Mutating a nanobody against a bacterial HTH dtxR-type domain-containing protein

Target, a bacterial HTH dtxR-type domain-containing protein: MNNNSTTESSENYLETILMLSKRLPVVRSVDIANELDFKKSSVSIAMKNLREKDYITVTDAGFIYLTDAGRRIAEMIYERHEFLSAWLVSLGVDEETATEDACKIEHVISKDSFEAIKNFVRNS

Starting nanobody, numbered sequentially rather than by an antibody scheme: QLQLVESGGGLVQAGGSMRLSCAASGSIAGYRMGWHRQAPGKQRELVAAIRDDNTLYDDSVKGRFTISRDNTKNTVYLQMNSLKVEDTAVYYCARYDAEPYGREYWGQGTQVTVSS

Modelled complex:
Amino acid sequence: MNNNSTTESSENYLETILMLSKRLPVVRSVDIANELDFKKSSVSIAMKNLREKDYITVTDAGFIYLTDAGRRIAEMIYERHEFLSAWLVSLGVDEETATEDACKIEHVISKDSFEAIKNFVRNS
Amino acid sequence: QLQLVESGGGLVQAGGSMRLSCAASGSIAGYRMGWHRQAPGKQRELVAAIRDDNTLYDDSVKGRFTISRDNTKNTVYLQMNSLKVEDTAVYYCARYDAEPYGREYWGQGTQVTVSS
């Protein structure tokens, strides 16, 4: 089970919705619960919170979609995950460790710090 | 105005097969399409959905039902095999617009009755 840094944060849910939307035709709360191995009740509460913040919508059929605002957050976290994971592997970190550490870093790093790291790597 | 018209329903014996069709009056390419069903006294539930090559099936129909589509005919299909009495329902075709504030378009439904 994930530590608190990745398990129930709004960013973790939004990233998960984005990822599921790439491989599933529609995304339901049960799909999110299954992906994260969370209780359906916990996911239901999280979806209500995200909807109140206007990060997602939920249709009458129960389908979850990212709003523009929610998508921007999800894509930001996804970019950080992909970049940090690949960078750590390039530094010699094994794939499993790189993925786990990228998951932890992506939610806590500031935008300015992430951009600085990206620029450094690109110019190397 | 998008219209969806289901056909192919009817009476079938348990263990039998049936294919439902959903003709759309407009393009389905790139759209999320799906089949739902509603048995008497129950809420409408998702049966299967498709977008491009990605599919999703309700657990109760996995391995027995197959959703497919023909974009050139603007038609979505539901192949139903190994039918059970509990599959008896009105089956509705739907198109779900991709945007978060989009609409869900529904057909009028076609009755499927599975007899023992």

All structures and binding outcomes here were predicted by computer, and none was measured in an assay.

Round 1 tried L56D in the nanobody's CDR2, which was predicted to impair binding severely. The leucine had rested against target P25, whereas the aspartate variant could not be placed reliably on the target. A charged carboxylate was probably a poor partner for the nonpolar proline ring.

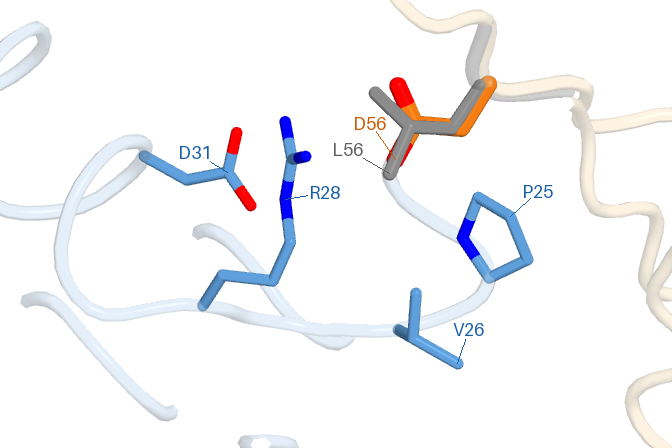
L56D overlaid on the earlier pose near target P25 and R28, with the old side chain gray, the new one orange and target residues blue. Throughout, dashed lines are the polar contacts of just the one model drawn; the discussion ignores those that don't recur across predictions.

In round 2, N54L in CDR2 ranked higher and became the current lead. The asparagine had contacted only target R23, while leucine also reached L24 and P25, suggesting that a nonpolar side chain suited this stretch. Binder R51 gained hydrogen bonds to the target backbone at S21 and L24, although binder R32 and Y96 lost their packing against target P25 and V26, respectively.

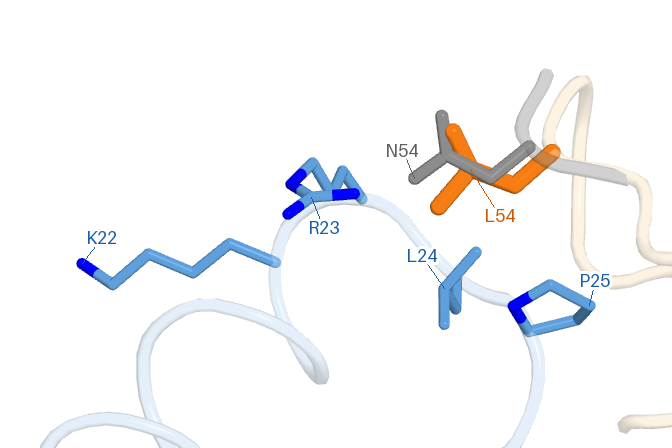
N54L beside target R23, L24 and P25.

R51F, also in CDR2, left the ranking about level in round 3 and was not kept. Phenylalanine stayed against target P25 but could not reproduce arginine's hydrogen bonds to the backbone. Binder Y96 regained target V26, so packing may have offset the polar loss.

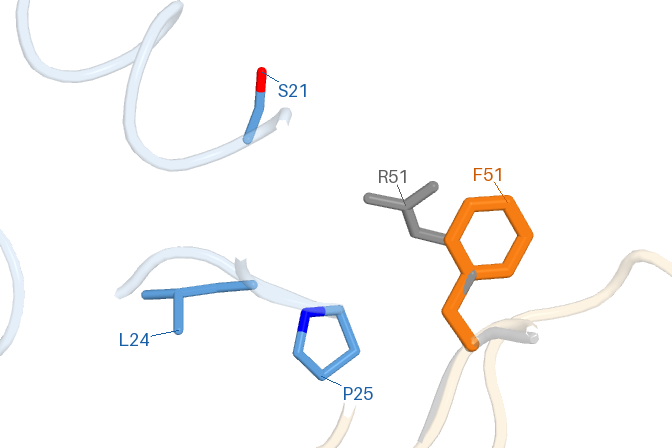
R51F near target S21, L24 and P25.

Round 4 introduced G102P in CDR3, which was predicted to boost binding and joined N54L in the current lead. Glycine had made no lasting contact, but proline lay against the target's strand residues T57 and Y65. Binder Y96 also picked up target V26, and binder A98 met Y65. Proline adds nonpolar surface and restricts the backbone, and either effect could have helped.

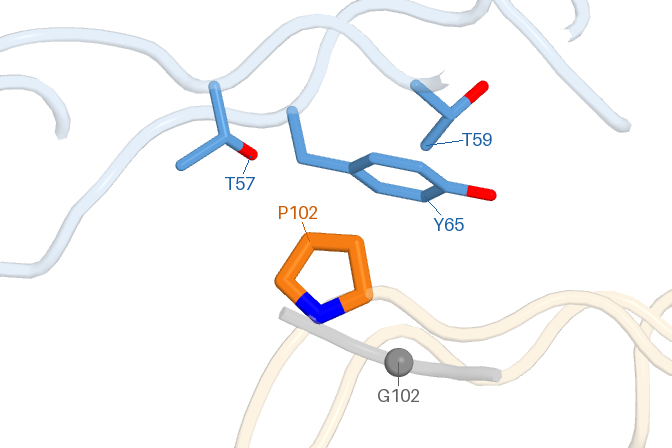
G102P with target T57, T59 and Y65.

With E104W in CDR3, round 5 ranked far lower. The glutamate had hydrogen-bonded to target T59 and the backbone of A61 while packing against both. No dependable binding arrangement emerged for the variant, perhaps because the bulky indole could neither fit there nor accept those hydrogen bonds.

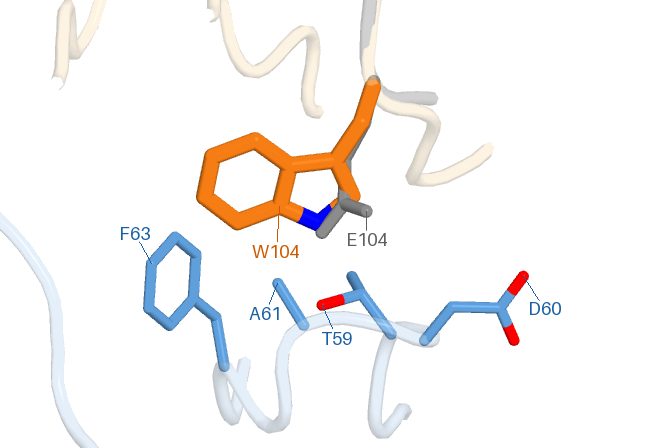
E104W superimposed on the earlier pose, near target T59, A61 and F63.

Round 6, R32T in CDR1, made little difference to predicted binding and was set aside. Arginine's hydrogen bond to the target P25 backbone and its contact with Y65 gave way to simple packing against P25, and binder Y96 lost target V26. The long, charged side chain appeared dispensable.

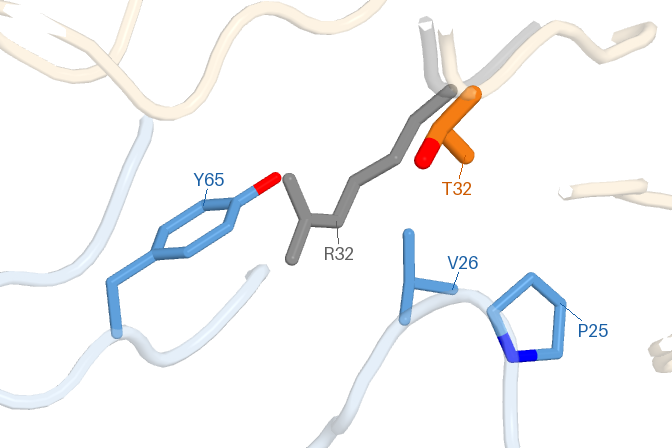
R32T beside target P25, V26 and Y65.

L56Y in CDR2 ranked alongside the current lead in round 7 and did not replace it. Tyrosine preserved leucine's contact with target P25 and added a hydrogen bond to R28. That bond brought no evident advantage, possibly because both partners had to give up interactions with water.

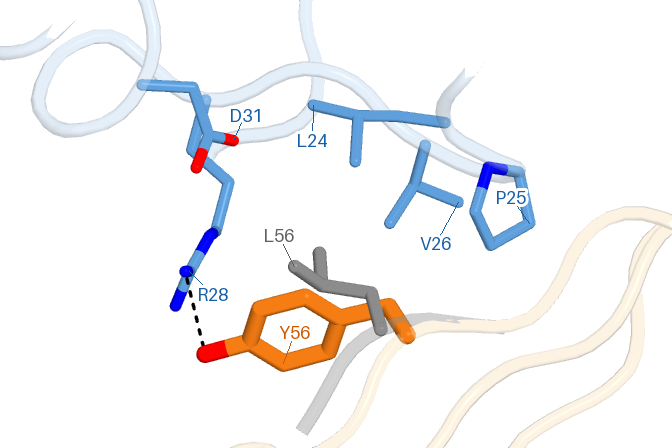
L56Y near target P25, R28 and D31.

Round 8 tested R32A+A98V, in CDR1 and CDR3, and the pair was predicted to improve binding. Both entered the current lead. Binder A32 only grazed target P25 and V26, giving up arginine's hydrogen bond and its contact with target Y65. Binder V98 met Y65 as alanine had, but offered the ring more nonpolar surface. Neither mutation was tested alone, so the credit could not be assigned.

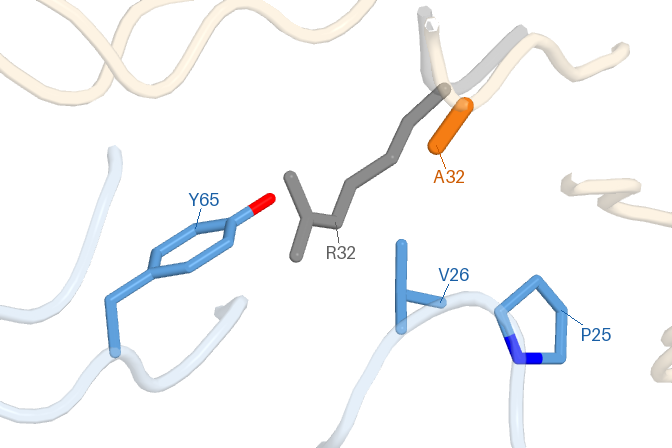
R32A with target P25, V26 and Y65.

Predicted binding hardly moved with T55Y in round 9, and the mutation was dropped. This CDR2 threonine had skimmed target P25, and even tyrosine only brushed L24 and P25. The position seemed to lie at the margin of the interface.

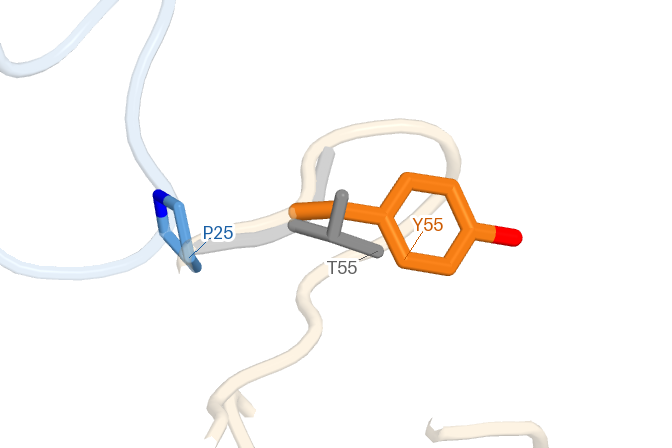
T55Y near target P25.

In round 10, the CDR3 pair Y96N+E104M ranked about even, leaving the current lead in place. Binder N96 kept tyrosine's contact with target F63 but lost V26. Binder M104 gave up the hydrogen bond to target T59, stayed against T59 and A61, and reached F63, as did binder H36. The new packing may have balanced the losses, and a hydrogen bond from position 104 was apparently not essential in this combination.

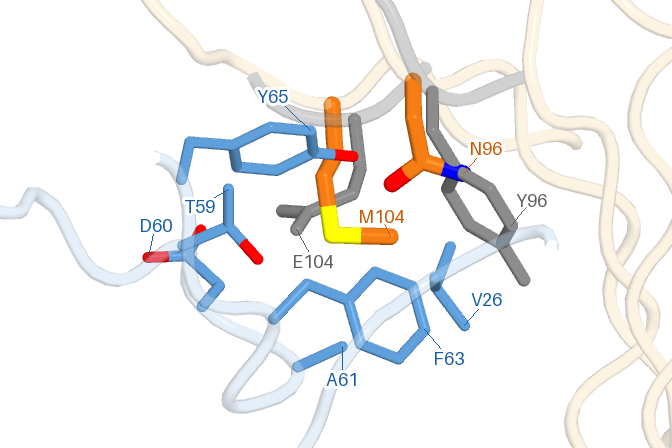
Y96N+E104M among target V26, T59, A61 and F63.

A32W in CDR1 was predicted to diminish binding sharply in round 11. Alanine had made only glancing contact with target P25 and V26, and the tryptophan variant yielded no convincing complex. Since long but flexible arginine had been accommodated, the rigid bulk of the indole was the likelier problem.

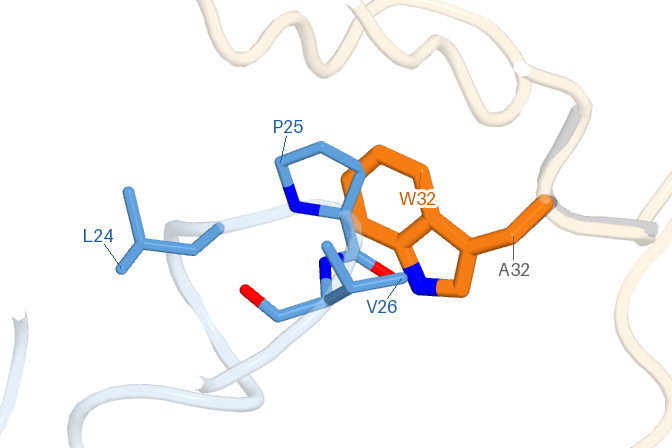
A32W laid over the earlier pose, beside target L24, P25 and V26.

Round 12 made R51I in CDR2 and ranked far lower. Isoleucine still touched target P25, but arginine's hydrogen bonds to the S21, L24 and P25 backbone disappeared, and binder L54 lost target L24. Phenylalanine had been tolerated without such bonds in an earlier lead, so isoleucine's branching close to the backbone may have mattered more.

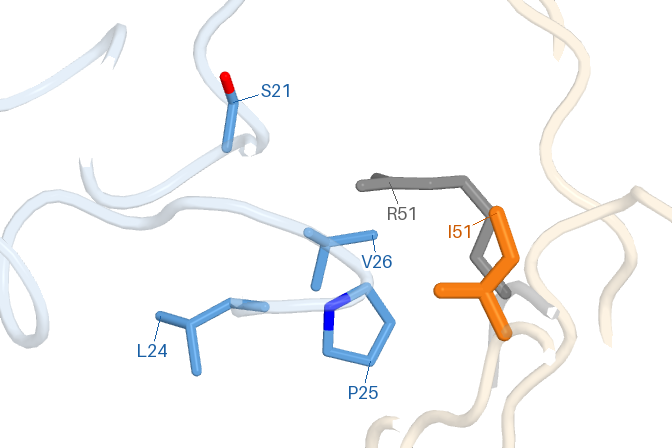
R51I with target S21, L24 and P25.

P102A in CDR3, the mutation of round 13, was predicted to impair binding. Alanine lost proline's contact with target Y65 and scarcely reached T59, while binder E104 stopped packing against T59. Together with the earlier glycine comparison, this suggested that the proline ring both covered Y65 and helped position the loop.

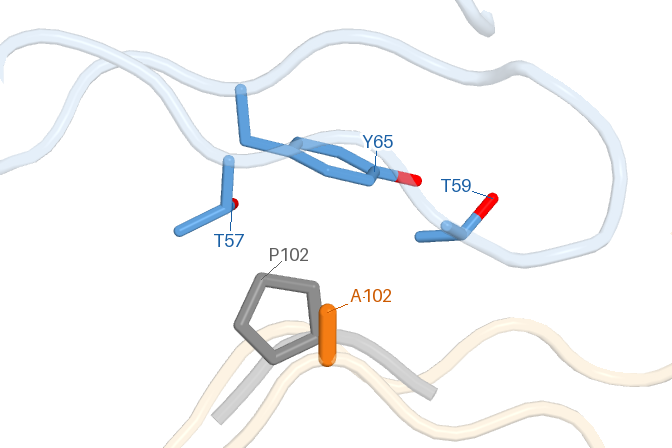
P102A near target T57, T59 and Y65.

Round 14 combined L54Y+V98Y, in CDR2 and CDR3, and ranked lower. Binder Y54 kept target R23 but lost L24. Binder Y98 remained against target Y65 and added a hydrogen bond to the L66 backbone, while binder E104 lost its packing against target A61. The larger rings may have fitted less snugly, though either mutation could have been responsible.

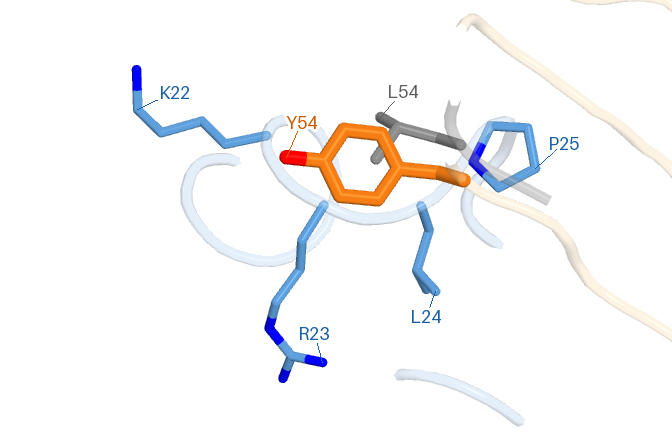
L54Y beside target R23, L24 and P25.

For L56F in round 15, predicted binding was essentially unchanged, so leucine stayed at this CDR2 position. Phenylalanine covered target P25 and extended to R28. As with tyrosine, reaching the arginine seemed to add little once the proline was covered.

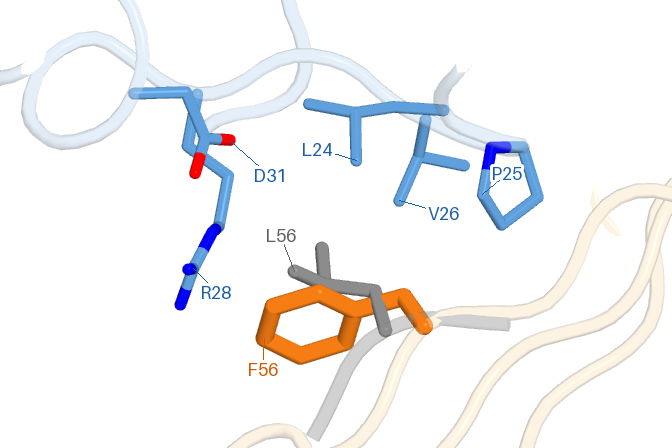
L56F with target P25 and R28.

Round 16 placed L56H at the same site and ranked about the same as the current lead, which was retained. Histidine lay against target P25 and hydrogen-bonded to R28. Leucine and every ring tried here shared the P25 contact, pointing to it as the position's main contribution.

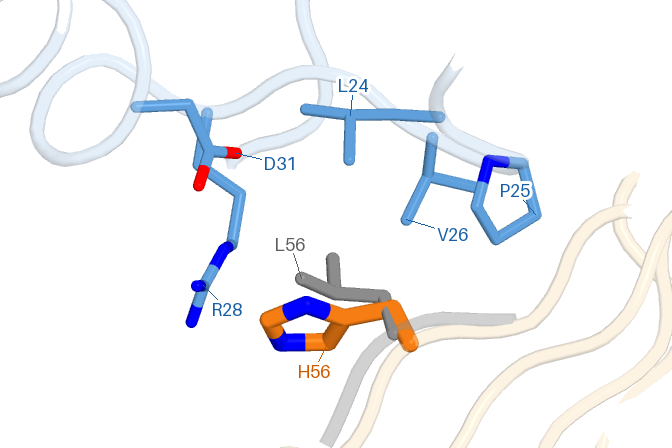
L56H near target P25, R28 and D31.

In round 17, R51E in CDR2 was predicted to diminish binding greatly. Arginine had bonded to the target backbone at S21, L24 and P25, whereas the glutamate variant had no trustworthy placement. A negative charge facing backbone carbonyl oxygens would plausibly be repelled, and it could donate no hydrogen bonds to them.

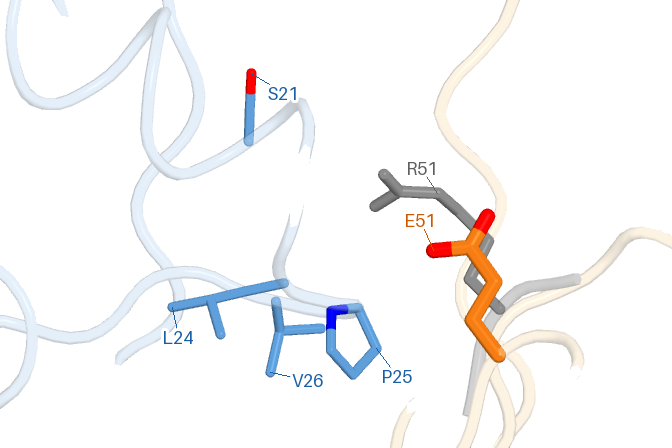
R51E overlaid on the earlier pose, near target S21, L24 and P25.

R51N left predicted binding about where it was in round 18 and was not adopted. Asparagine kept the contact with target P25 without arginine's backbone bonds. Elsewhere, binder D58 formed a salt bridge with target R28 and binder W106 met target A61, while binder V98 lost target Y65. The new contacts may have compensated for the losses.

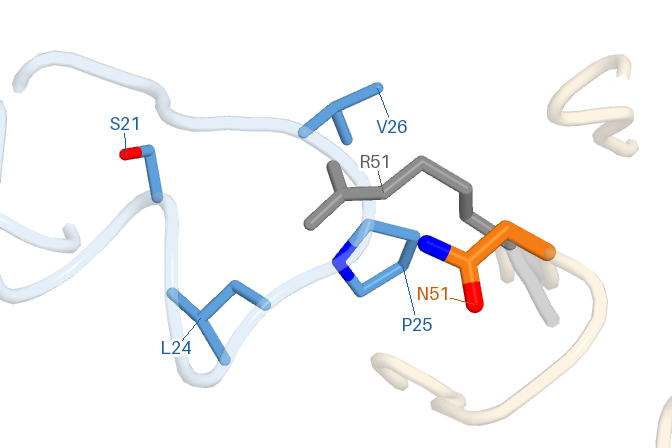
R51N beside target S21, L24 and P25.

Round 19 tried R51T+R103Y, in CDR2 and CDR3, which ranked far lower. Binder T51 touched target P25 but lacked the backbone hydrogen bonds, and binder position 103 went from grazing target T59 to having no persistent contact. Threonine branches at its beta carbon like isoleucine, which hinted at a shared cause, but its effect could not be separated from that of R103Y.

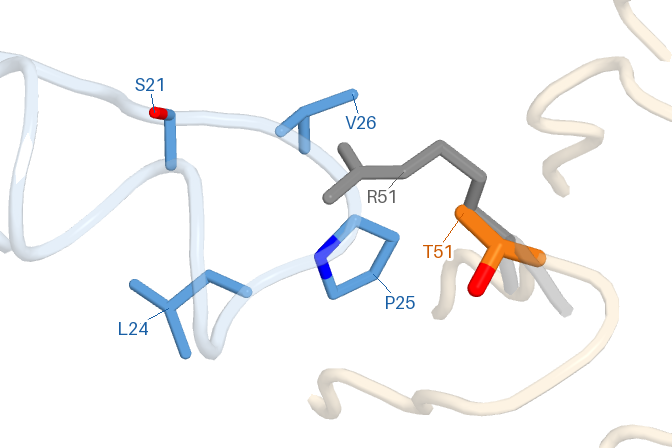
R51T with target S21, L24 and P25.

The best design overall was the lead from round 8, which carried R32A+N54L+A98V+G102P and ranked far higher than the starting nanobody.

Final sequence: QLQLVESGGGLVQAGGSMRLSCAASGSIAGYAMGWHRQAPGKQRELVAAIRDDLTLYDDSVKGRFTISRDNTKNTVYLQMNSLKVEDTAVYYCARYDVEPYPREYWGQGTQVTVSS

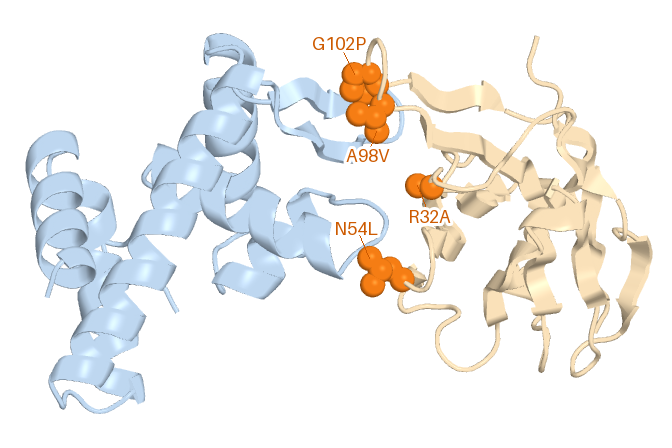
The whole final complex, with the target pale blue, the binder pale orange and the side chains changed from the start as orange spheres.

The predictions favored a binder that covered the target's R23 to V26 stretch and the strand surface bearing T59, F63 and Y65, largely through nonpolar contacts. Binder A49, R51 and L56 gathered around target P25, and leucine was preferred at binder position 54, against target R23 and L24. Binder position 56 accepted leucine or an aromatic ring. At position 51, arginine bonded to the target backbone, although phenylalanine and asparagine ranked similarly.

Over target Y65, the predictions favored binder P102, along with V98 when paired with a small A32. Binder Y96 lay against target V26 and F63, and binder framework residue L46 against target R28 and F63. Binder E104 engaged target T59 and A61, with methionine tolerated alongside Y96N.

The predictions argued against acidic residues at binder positions 51 and 56, tryptophan at 32 or 104, removal of P102, the L54Y+V98Y pair, and isoleucine or possibly any beta-branched residue at 51. Across these rounds, a well-fitting side chain appeared to count for more than an added hydrogen bond.